Q: The target is the protein component of ribonuclease P from Chromatiales: MVLYRPNDLDRPRLGLAIAKKCARRAVERNRLKRLARESFRRAYYRLPAVDIVVLCAQGAPQESNQRLFDVLERAWAHIGTSSCVES

The starting antibody Fv, numbered sequentially along each chain, is: VH: QVQLVQSGAEVKKPGASVKVSCKASGYTDTEYTMHWVRQAPGQRLEWMGDIDIEYDVPGYNQKFKGRVTITRDTSASTAYMELSSLRSEDTAVYYCARKKYFKMDSWGQGTLVTVSS VL: DIVMTQSPLSLPVTPGEPASISCRSRQSLVNSNGHIFLAWYLQKPGQSPQLLIYKGSNRASGVPDRFSGSGSGTDFTLKISRVEAEDVGVYYCFQGIQMPYTFGGGTKLEIK

The predicted pose of the binder on its target:
């Protein structure tokens, strides 16, 4: 799950909130964090100036890397088309 | 105060490549972007590209697509710009500039790159 | 690319008199959050550019208050209330809203 809001800066920023309740094993949390960071890097210049938080959705640790990457790419695309965000 | 010190002047032949370094000192974080701007003799300033130092994400002016590579080494506090397939019109002074927030207020001293046969 | 057009190209000024430099963009430099992505730079002879104004009207640290920036949307102005000899150089406007970021063509300020 991806939350976002406008920021007062000139670049997007990424935060990660991968809770133990969603991903009990540290290796699973670290995998999800690495995937999210890499996906964000690839989308960086398509994103408006927003602060973003990526949360762990139920079942995310069991998904393949490609599936998680595809979900994140769709989320970035949605943020990019929703540039009018009230603060 | 952040100081940016660039590598020295270079003379190159057409078709060669050049790599300019930009070392930052007097800073404690990586939450900034480093920009590369060039100025040919008698011409306006021209933005070439940038890199977000925190996320390691380069961005490029399409005019230079395929010829410019911008990188960074956070352990050395240094950013790099490499321009390949040099042409005589690439003769210019190349500047690095650090931007934090909306302020691009720290500039390197410039590196003259001369491309001649 | 956002074209940035400055006028005049050359600006001879008597010391102590005001100066005004115009910058026009072909597209709005205001983002969806209301922030203005217009900056002004001075390049003194033989030096690197130095930031004067950011976000349309904010003076950078150490910039004298005789410099002021104004404007909105696509039309921007840099004013110097009393030109001093140290103000000689080339002034550039700059947009940072849309890649590739672009500079104006420059305005050369000279003492006559």
């Amino acid at each position: 799950m991806v939350l976002y809001r406008p920021n007062d800066l000139d670049r997007p920023r990424l935060g990660l909130a991968i809770a133990k309740k969603c991903a009990r094993r540290a290796v699973e949390r670290n995998r999800l964090k690495r995937l999210a960071r890499e996906s964000f890097r690839r989308a960086y210049y398509r994103l408006p100036a927003v602060d973003i938080v990526v949360l762990c959705a139920q079942g995310a640790p069991q998904e393949s890397n490609q599936r998680l990457f595809d979900v994140l790419e769709r989320a970035w695309a949605h943020i990019g088309t929703s540039s009018c965000v009230e603060s | 105060q952040v100081q940016l010190v660039q590598s020295g002047a270079e003379v190159k032949k057409p078709g060669a490549s050049v790599k300019v370094s930009c070392k930052a000192s007097g800073y404690t974080d990586t939450e900034y972007t480093m920009h590369w701007v060039r100025q040919a003799p008698g011409q306006r300033l021209e933005w070439m590209g940038d890199i977000d130092i925190e996320y390691d994400v380069p961005g490029y002016n399409q005019k230079f697509k395929g010829r410019v590579t911008i990188t960074r080494d956070t352990s050395a506090s240094t950013a790099y710009m490499e321009l390949s397939s040099l042409r005589s019109e690439d003769t210019a002074v190349y500047y690095c500039a650090r931007k934090k927030y909306f302020k691009m207020d720290s500039w390197g001293q410039g590196t003259l790159v001369t491309v001649s046969s | 690319d956002i074209v940035m057009t400055q006028s005049p190209l050359s600006l001879p000024v008597t010391p102590g008199e005001p100066a005004s430099i115009s910058c026009r963009s072909r597209q709005s430099l205001v983002n969806s959050n209301g922030h203005i992505f217009l900056a002004w730079y001075l390049q003194k002879p033989g030096q690197s550019p130095q930031l004067l104004i950011y976000k349309g009207s904010n003076r950078a640290s150490g910039v004298p208050d005789r410099f002021s920036g104004s404007g909105s949307g696509t039309d921007f102005t840099l004013k110097i209330s009393r030109v001093e000899a140290e103000d000689v150089g080339v002034y550039y406007c700059f947009q940072g809203i849309q890649m590739p970021y672009t500079f104006g063509g420059g305005t050369k300020l000279e003492i006559k």

A: Every structure and outcome here reflects a computer prediction of the interface rather than a laboratory measurement.

Q: What happens when heavy Asp52, in CDR-H2, is swapped to Phe?

A: Predicted affinity falls sharply. Asp52 forms a salt bridge with target Arg11 and rests against target Tyr44, hydrogen-bonding to it. Phe can form neither polar bond, which may explain the drop, but this candidate has no reliable modelled position on the target.

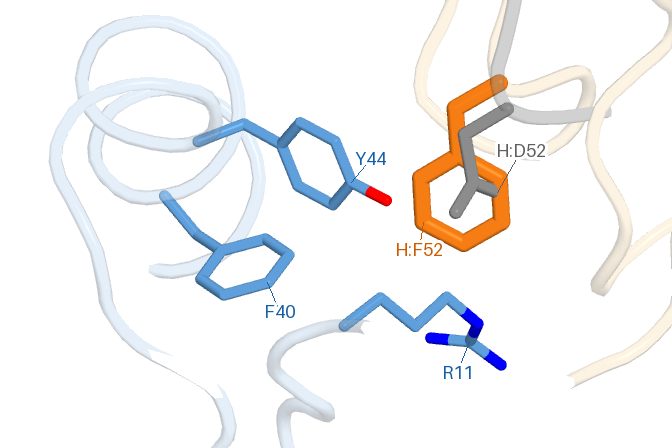
Heavy Asp52 to Phe near target Arg11, Phe40 and Tyr44, with the old side chain gray, the new one orange and target residues blue. These views use one predicted model apiece and draw its polar contacts as dashes; the description keeps to bonds found in a majority of the models.

Q: What about heavy Asp52 to His with heavy Phe102 to Trp?

A: The candidate is predicted to bind more weakly. His52 still touches target Tyr44 but loses both polar bonds. In CDR-H3, Trp102 keeps Phe's contacts with target Leu9 and Asp10 and adds a hydrogen bond to the target Asp8 backbone. Elsewhere, bonds to target Tyr45 and Asn7 and a contact with Asp8 disappear. Either swap could be responsible.

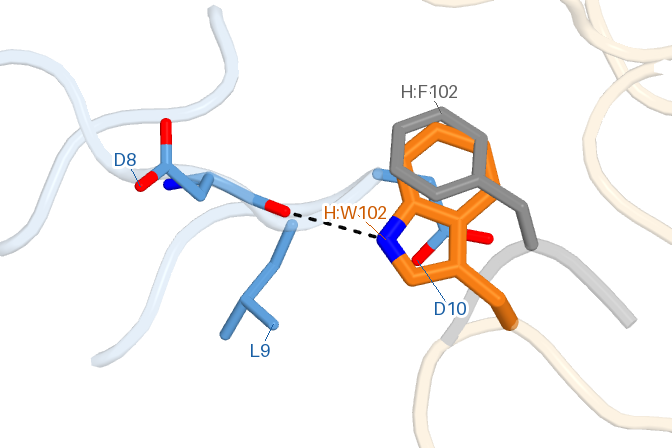
Heavy Phe102 to Trp beside target Asp8, Leu9 and Asp10.

Q: And heavy Pro58 to Ala, in CDR-H2?

A: Predicted affinity rises, making this the current lead. Both residues only graze target Tyr45, and light His35 loses its steady contact with target Asp8, so the contacts don't explain the gain. Removing proline may let the neighboring backbone settle better.

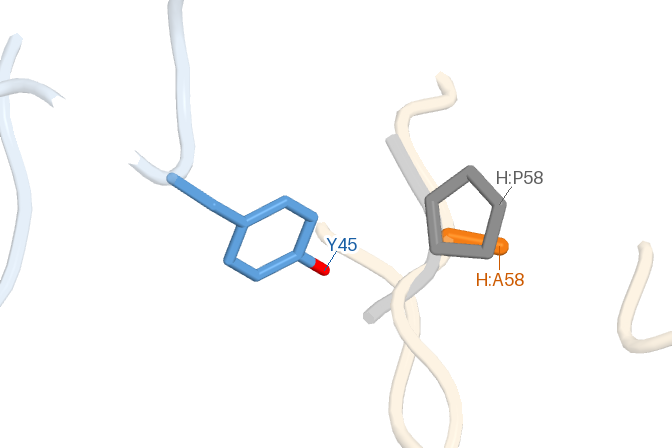
Heavy Pro58 to Ala beside target Tyr45.

Q: With Ala58 in place, what does light Leu38 to Phe do?

A: Predicted affinity holds about level, and the swap is left behind. Neither residue at this CDR-L1 position stays in contact with the target. Nearby light His35 gains contact and a hydrogen bond with target Asp8, without a clear benefit.

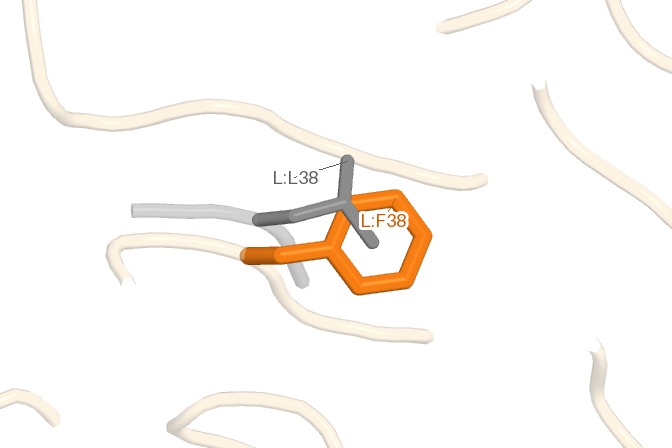
Light Leu38 to Phe, with no target residue close enough to show.

Q: How do light His35 to Asn and light Met99 to Leu fare together?

A: This candidate is predicted to bind more tightly and becomes the current lead, with both swaps added to heavy Ala58. His35 only skims target Asn7 and Asp8, whereas Asn35 hydrogen-bonds to Asp8, a natural partner for its amide. In CDR-L3, Leu99 lies against target Tyr45 as Met did. The new bond or a snugger hydrophobic fit could help, but their effects can't be separated.

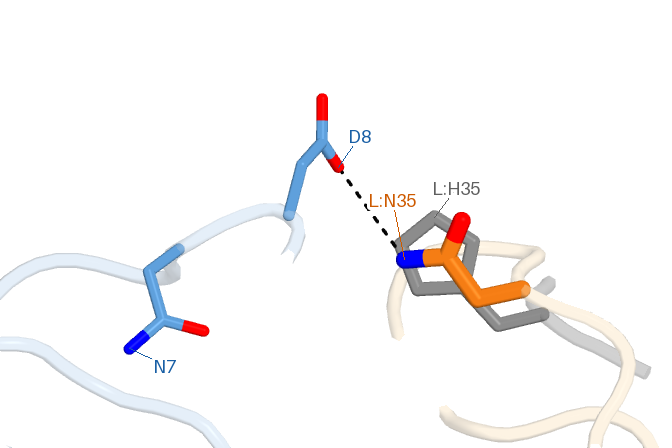
Light His35 to Asn beside target Asn7 and Asp8.

Q: What comes of light Leu99 to Tyr?

A: A steep fall in predicted affinity. Tyr touches target Tyr45 just as Leu does, so the contacts offer no explanation. Perhaps a rigid ring is too bulky for a space that accommodates Leu or Met.

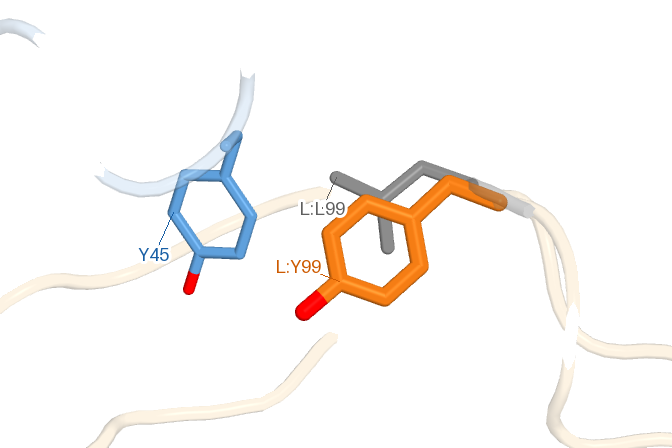
Light Leu99 to Tyr beside target Tyr45.

Q: What if heavy Asp52 goes to Asn?

A: Predicted affinity is about unchanged, and the current lead keeps Asp. Asn gives up the salt bridge to target Arg11 but retains the contact and hydrogen bond with target Tyr44, while heavy Tyr55 loses touch with target Arg13. Taken with Phe and His, this suggests that small size and the Tyr44 bond matter more than charge.

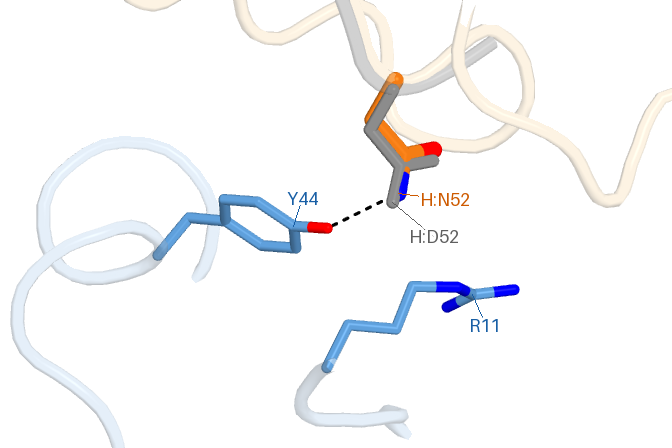
Heavy Asp52 to Asn beside target Arg11 and Tyr44.

Q: How about heavy Val57 to Glu, in CDR-H2?

A: It is predicted to bind far more weakly. Val sits against target Arg41, Tyr44 and Tyr45, with a backbone hydrogen bond to Tyr45. Glu keeps all of that and adds a salt bridge to Arg41. Partly burying a charge beside the target helix's aromatic rings probably costs more than the bridge repays.

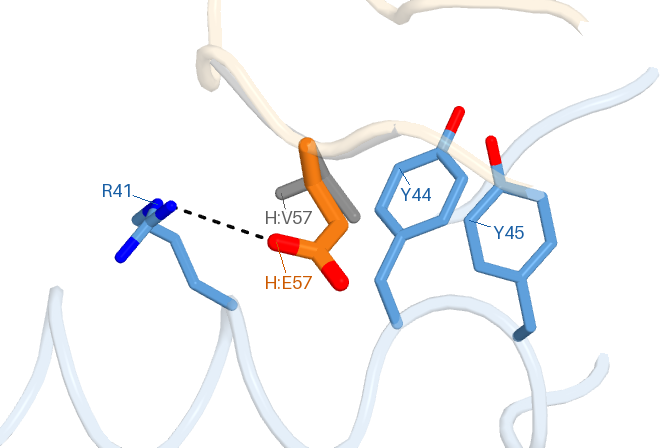
Heavy Val57 to Glu among target Arg41, Tyr44 and Tyr45.

Q: Suppose heavy Tyr55 and light Leu99 are both swapped to Ser?

A: Predicted affinity falls a long way. Tyr55, in CDR-H2, spans target Arg13, Leu14, Phe40 and Tyr44 and hydrogen-bonds to the Leu14 backbone. Ser55 loses that bond and merely brushes target Phe40, Arg41 and Tyr44. Ser99 still meets target Tyr45, though with less hydrophobic surface to offer. Both swaps may contribute.

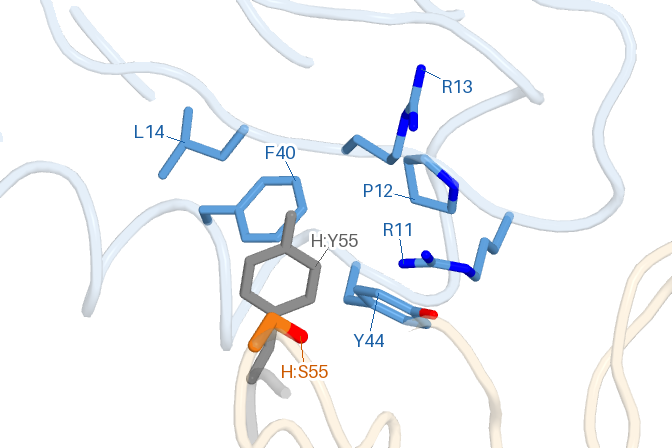
Heavy Tyr55 to Ser near target Arg13, Leu14, Phe40 and Tyr44.

Q: What does heavy Tyr55 to Trp do alone?

A: The candidate is predicted to bind more weakly. Trp keeps target Leu14 and Phe40, reaches Arg37 and makes a backbone hydrogen bond to Arg41. It loses Arg13, Tyr44 and the bond to the Leu14 backbone, suggesting that a larger ring can't replace Tyr's shape and hydroxyl.

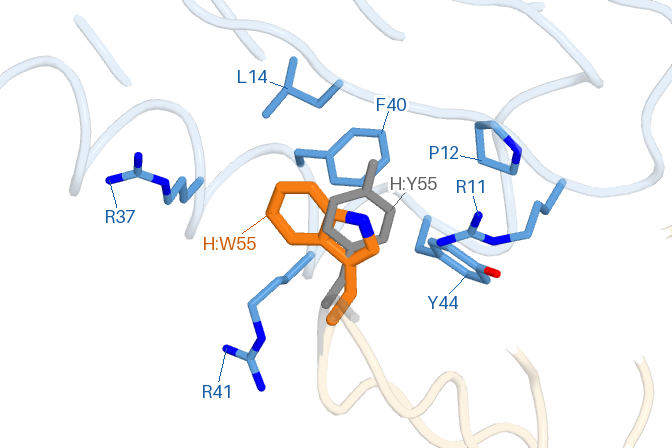
Heavy Tyr55 to Trp near target Leu14, Arg37, Phe40 and Arg41.

Q: And heavy Asp56 to Trp with light Ser32 to Gly?

A: There is little change in predicted affinity, so neither is kept. Heavy position 56 only grazes target Arg41 either way, and Gly32 loses Ser's faint contact with target Glu86. Both positions seem peripheral. Heavy Glu31 gains salt bridges to target Arg11 and Arg13, with no net advantage.

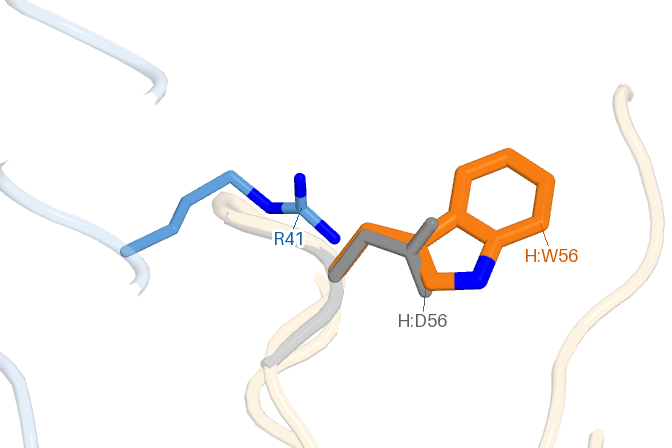
Heavy Asp56 to Trp beside target Arg41.

Q: Where does heavy Tyr55 to Val leave things?

A: Predicted affinity falls. Val contacts target Phe40, Arg41 and Tyr44 on the helix but no longer reaches Arg13 and Leu14 on the strand. Like Ser and Trp, it lacks the hydrogen bond to the Leu14 backbone, so hydrophobic contact alone seems insufficient.

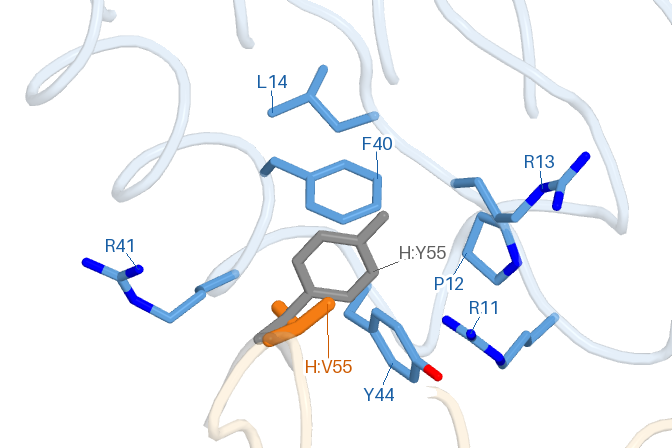
Heavy Tyr55 to Val near target Leu14, Phe40, Arg41 and Tyr44.

Q: What about heavy Tyr55 to Ser with heavy Gly59 to Lys?

A: Much weaker binding is predicted. The complex is too uncertain for new contacts to be read. Ser removes the ring spanning the target's strand and helix, while Lys may crowd the spot where Gly59's backbone hydrogen-bonds to target Tyr45.

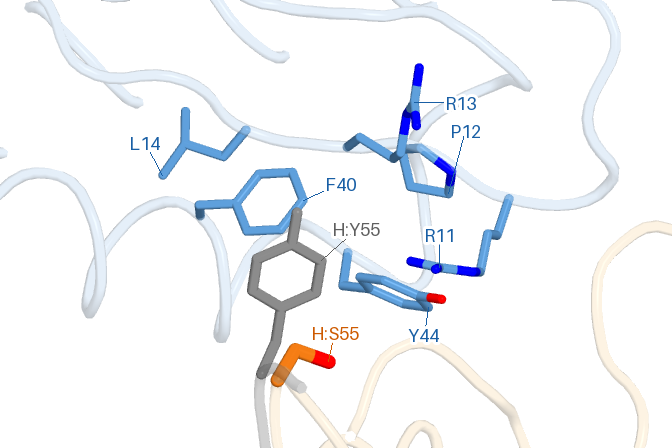
Heavy Tyr55 to Ser near target Arg13, Leu14, Phe40 and Tyr44.

Q: How does heavy Gly59 to Ala fare with light Asn33 to Asp?

A: Predicted affinity falls heavily. Ala59 keeps the backbone bond to target Tyr45 and also presses against that residue. In CDR-L1, Asn33 hydrogen-bonds to the backbones of target Asn7 and Ala49; Asp loses those bonds and puts a negative charge near target Asp8. Heavy Glu54 also loses its salt bridge to target Arg11, and light Phe37 its contact with target Asp10. Repulsion is a plausible cause, though Ala59 may share the blame.

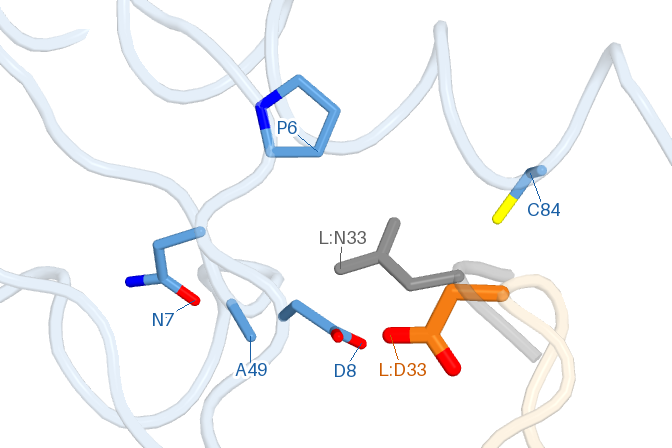
Light Asn33 to Asp near target Asn7, Asp8 and Ala49.

Q: And heavy Tyr55 to Met with light Ser32 to Leu?

A: This pair is predicted to bind much more weakly. Of Tyr55's partners, Met retains only target Phe40. Leu32 trades Ser's faint contact with target Glu86 for firmer ones with Ser83 and Cys84. The loss fits the other swaps at heavy 55, although Leu32's own effect is unknown.

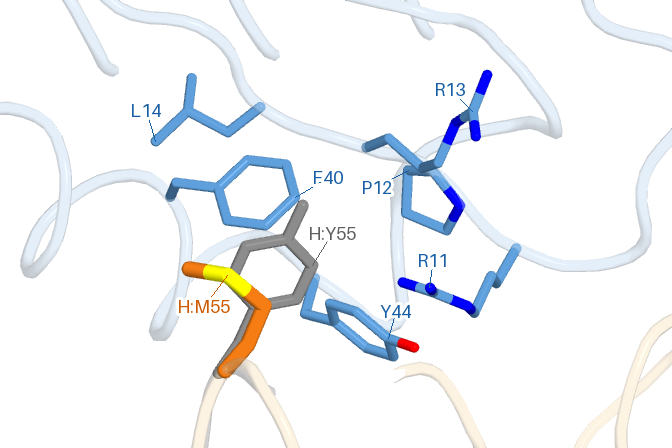
Heavy Tyr55 to Met near target Arg13, Leu14, Phe40 and Tyr44.

Q: What does heavy Tyr101 to Ile do, in CDR-H3?

A: Predicted affinity stays much the same, and Tyr is retained. Both side chains lean on target Leu9, which suggests that hydrophobic contact suffices here without a ring or hydroxyl.

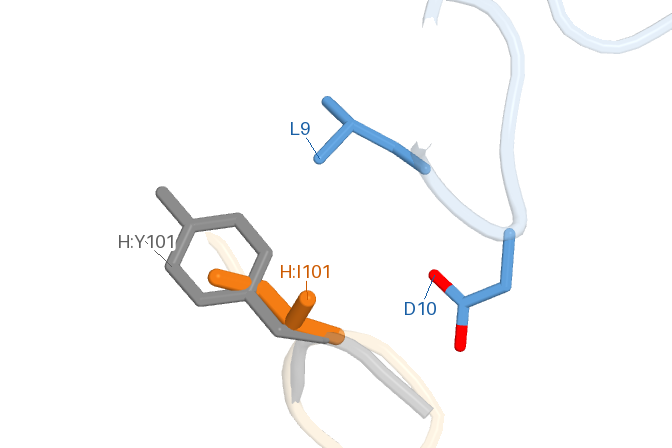
Heavy Tyr101 to Ile beside target Leu9 and Asp10.

Q: Which design comes out best overall?

A: The one carrying heavy Pro58 to Ala, light His35 to Asn and light Met99 to Leu. Its modelled interface is confident, and it is predicted to bind far more tightly than the starting antibody.

Its sequence is: VH: QVQLVQSGAEVKKPGASVKVSCKASGYTDTEYTMHWVRQAPGQRLEWMGDIDIEYDVAGYNQKFKGRVTITRDTSASTAYMELSSLRSEDTAVYYCARKKYFKMDSWGQGTLVTVSS VL: DIVMTQSPLSLPVTPGEPASISCRSRQSLVNSNGNIFLAWYLQKPGQSPQLLIYKGSNRASGVPDRFSGSGSGTDFTLKISRVEAEDVGVYYCFQGIQLPYTFGGGTKLEIK

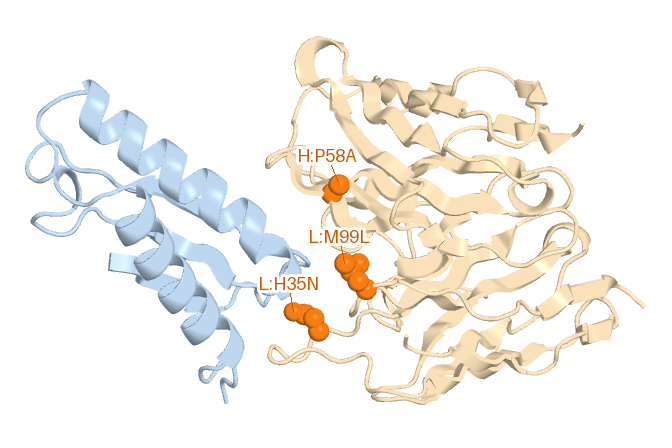
The final complex, with the target pale blue, the antibody pale orange and the side chains changed from the start as orange spheres.

Q: What does this target want from a binder?

A: The predictions favor a close fit of CDR-H2 against the target helix bearing Phe40, Arg41, Tyr44 and Tyr45. That means Tyr at heavy 55, reaching across to the target Leu14 backbone, small polar Asp or Asn at heavy 52, and nonpolar Val at heavy 57. Around target Tyr45, they favor Ala over Pro at heavy 58, with Gly the safest choice at heavy 59 and Leu at light 99.

Along the target loop from Asn7 to Arg11, the favored design offers neutral hydrogen-bonding Asn at light 33 and 35, and hydrophobic Tyr or Ile at heavy 101 with Phe at heavy 102. Heavy Lys99 pairs with target Asp10 and heavy Glu54 with target Arg11, though neither is varied.

The predictions argue against rings at heavy 52 or light 99, Glu at heavy 57, replacing heavy Tyr55 and, less certainly, a negative charge beside target Asp8. An added salt bridge does not by itself mean tighter predicted binding.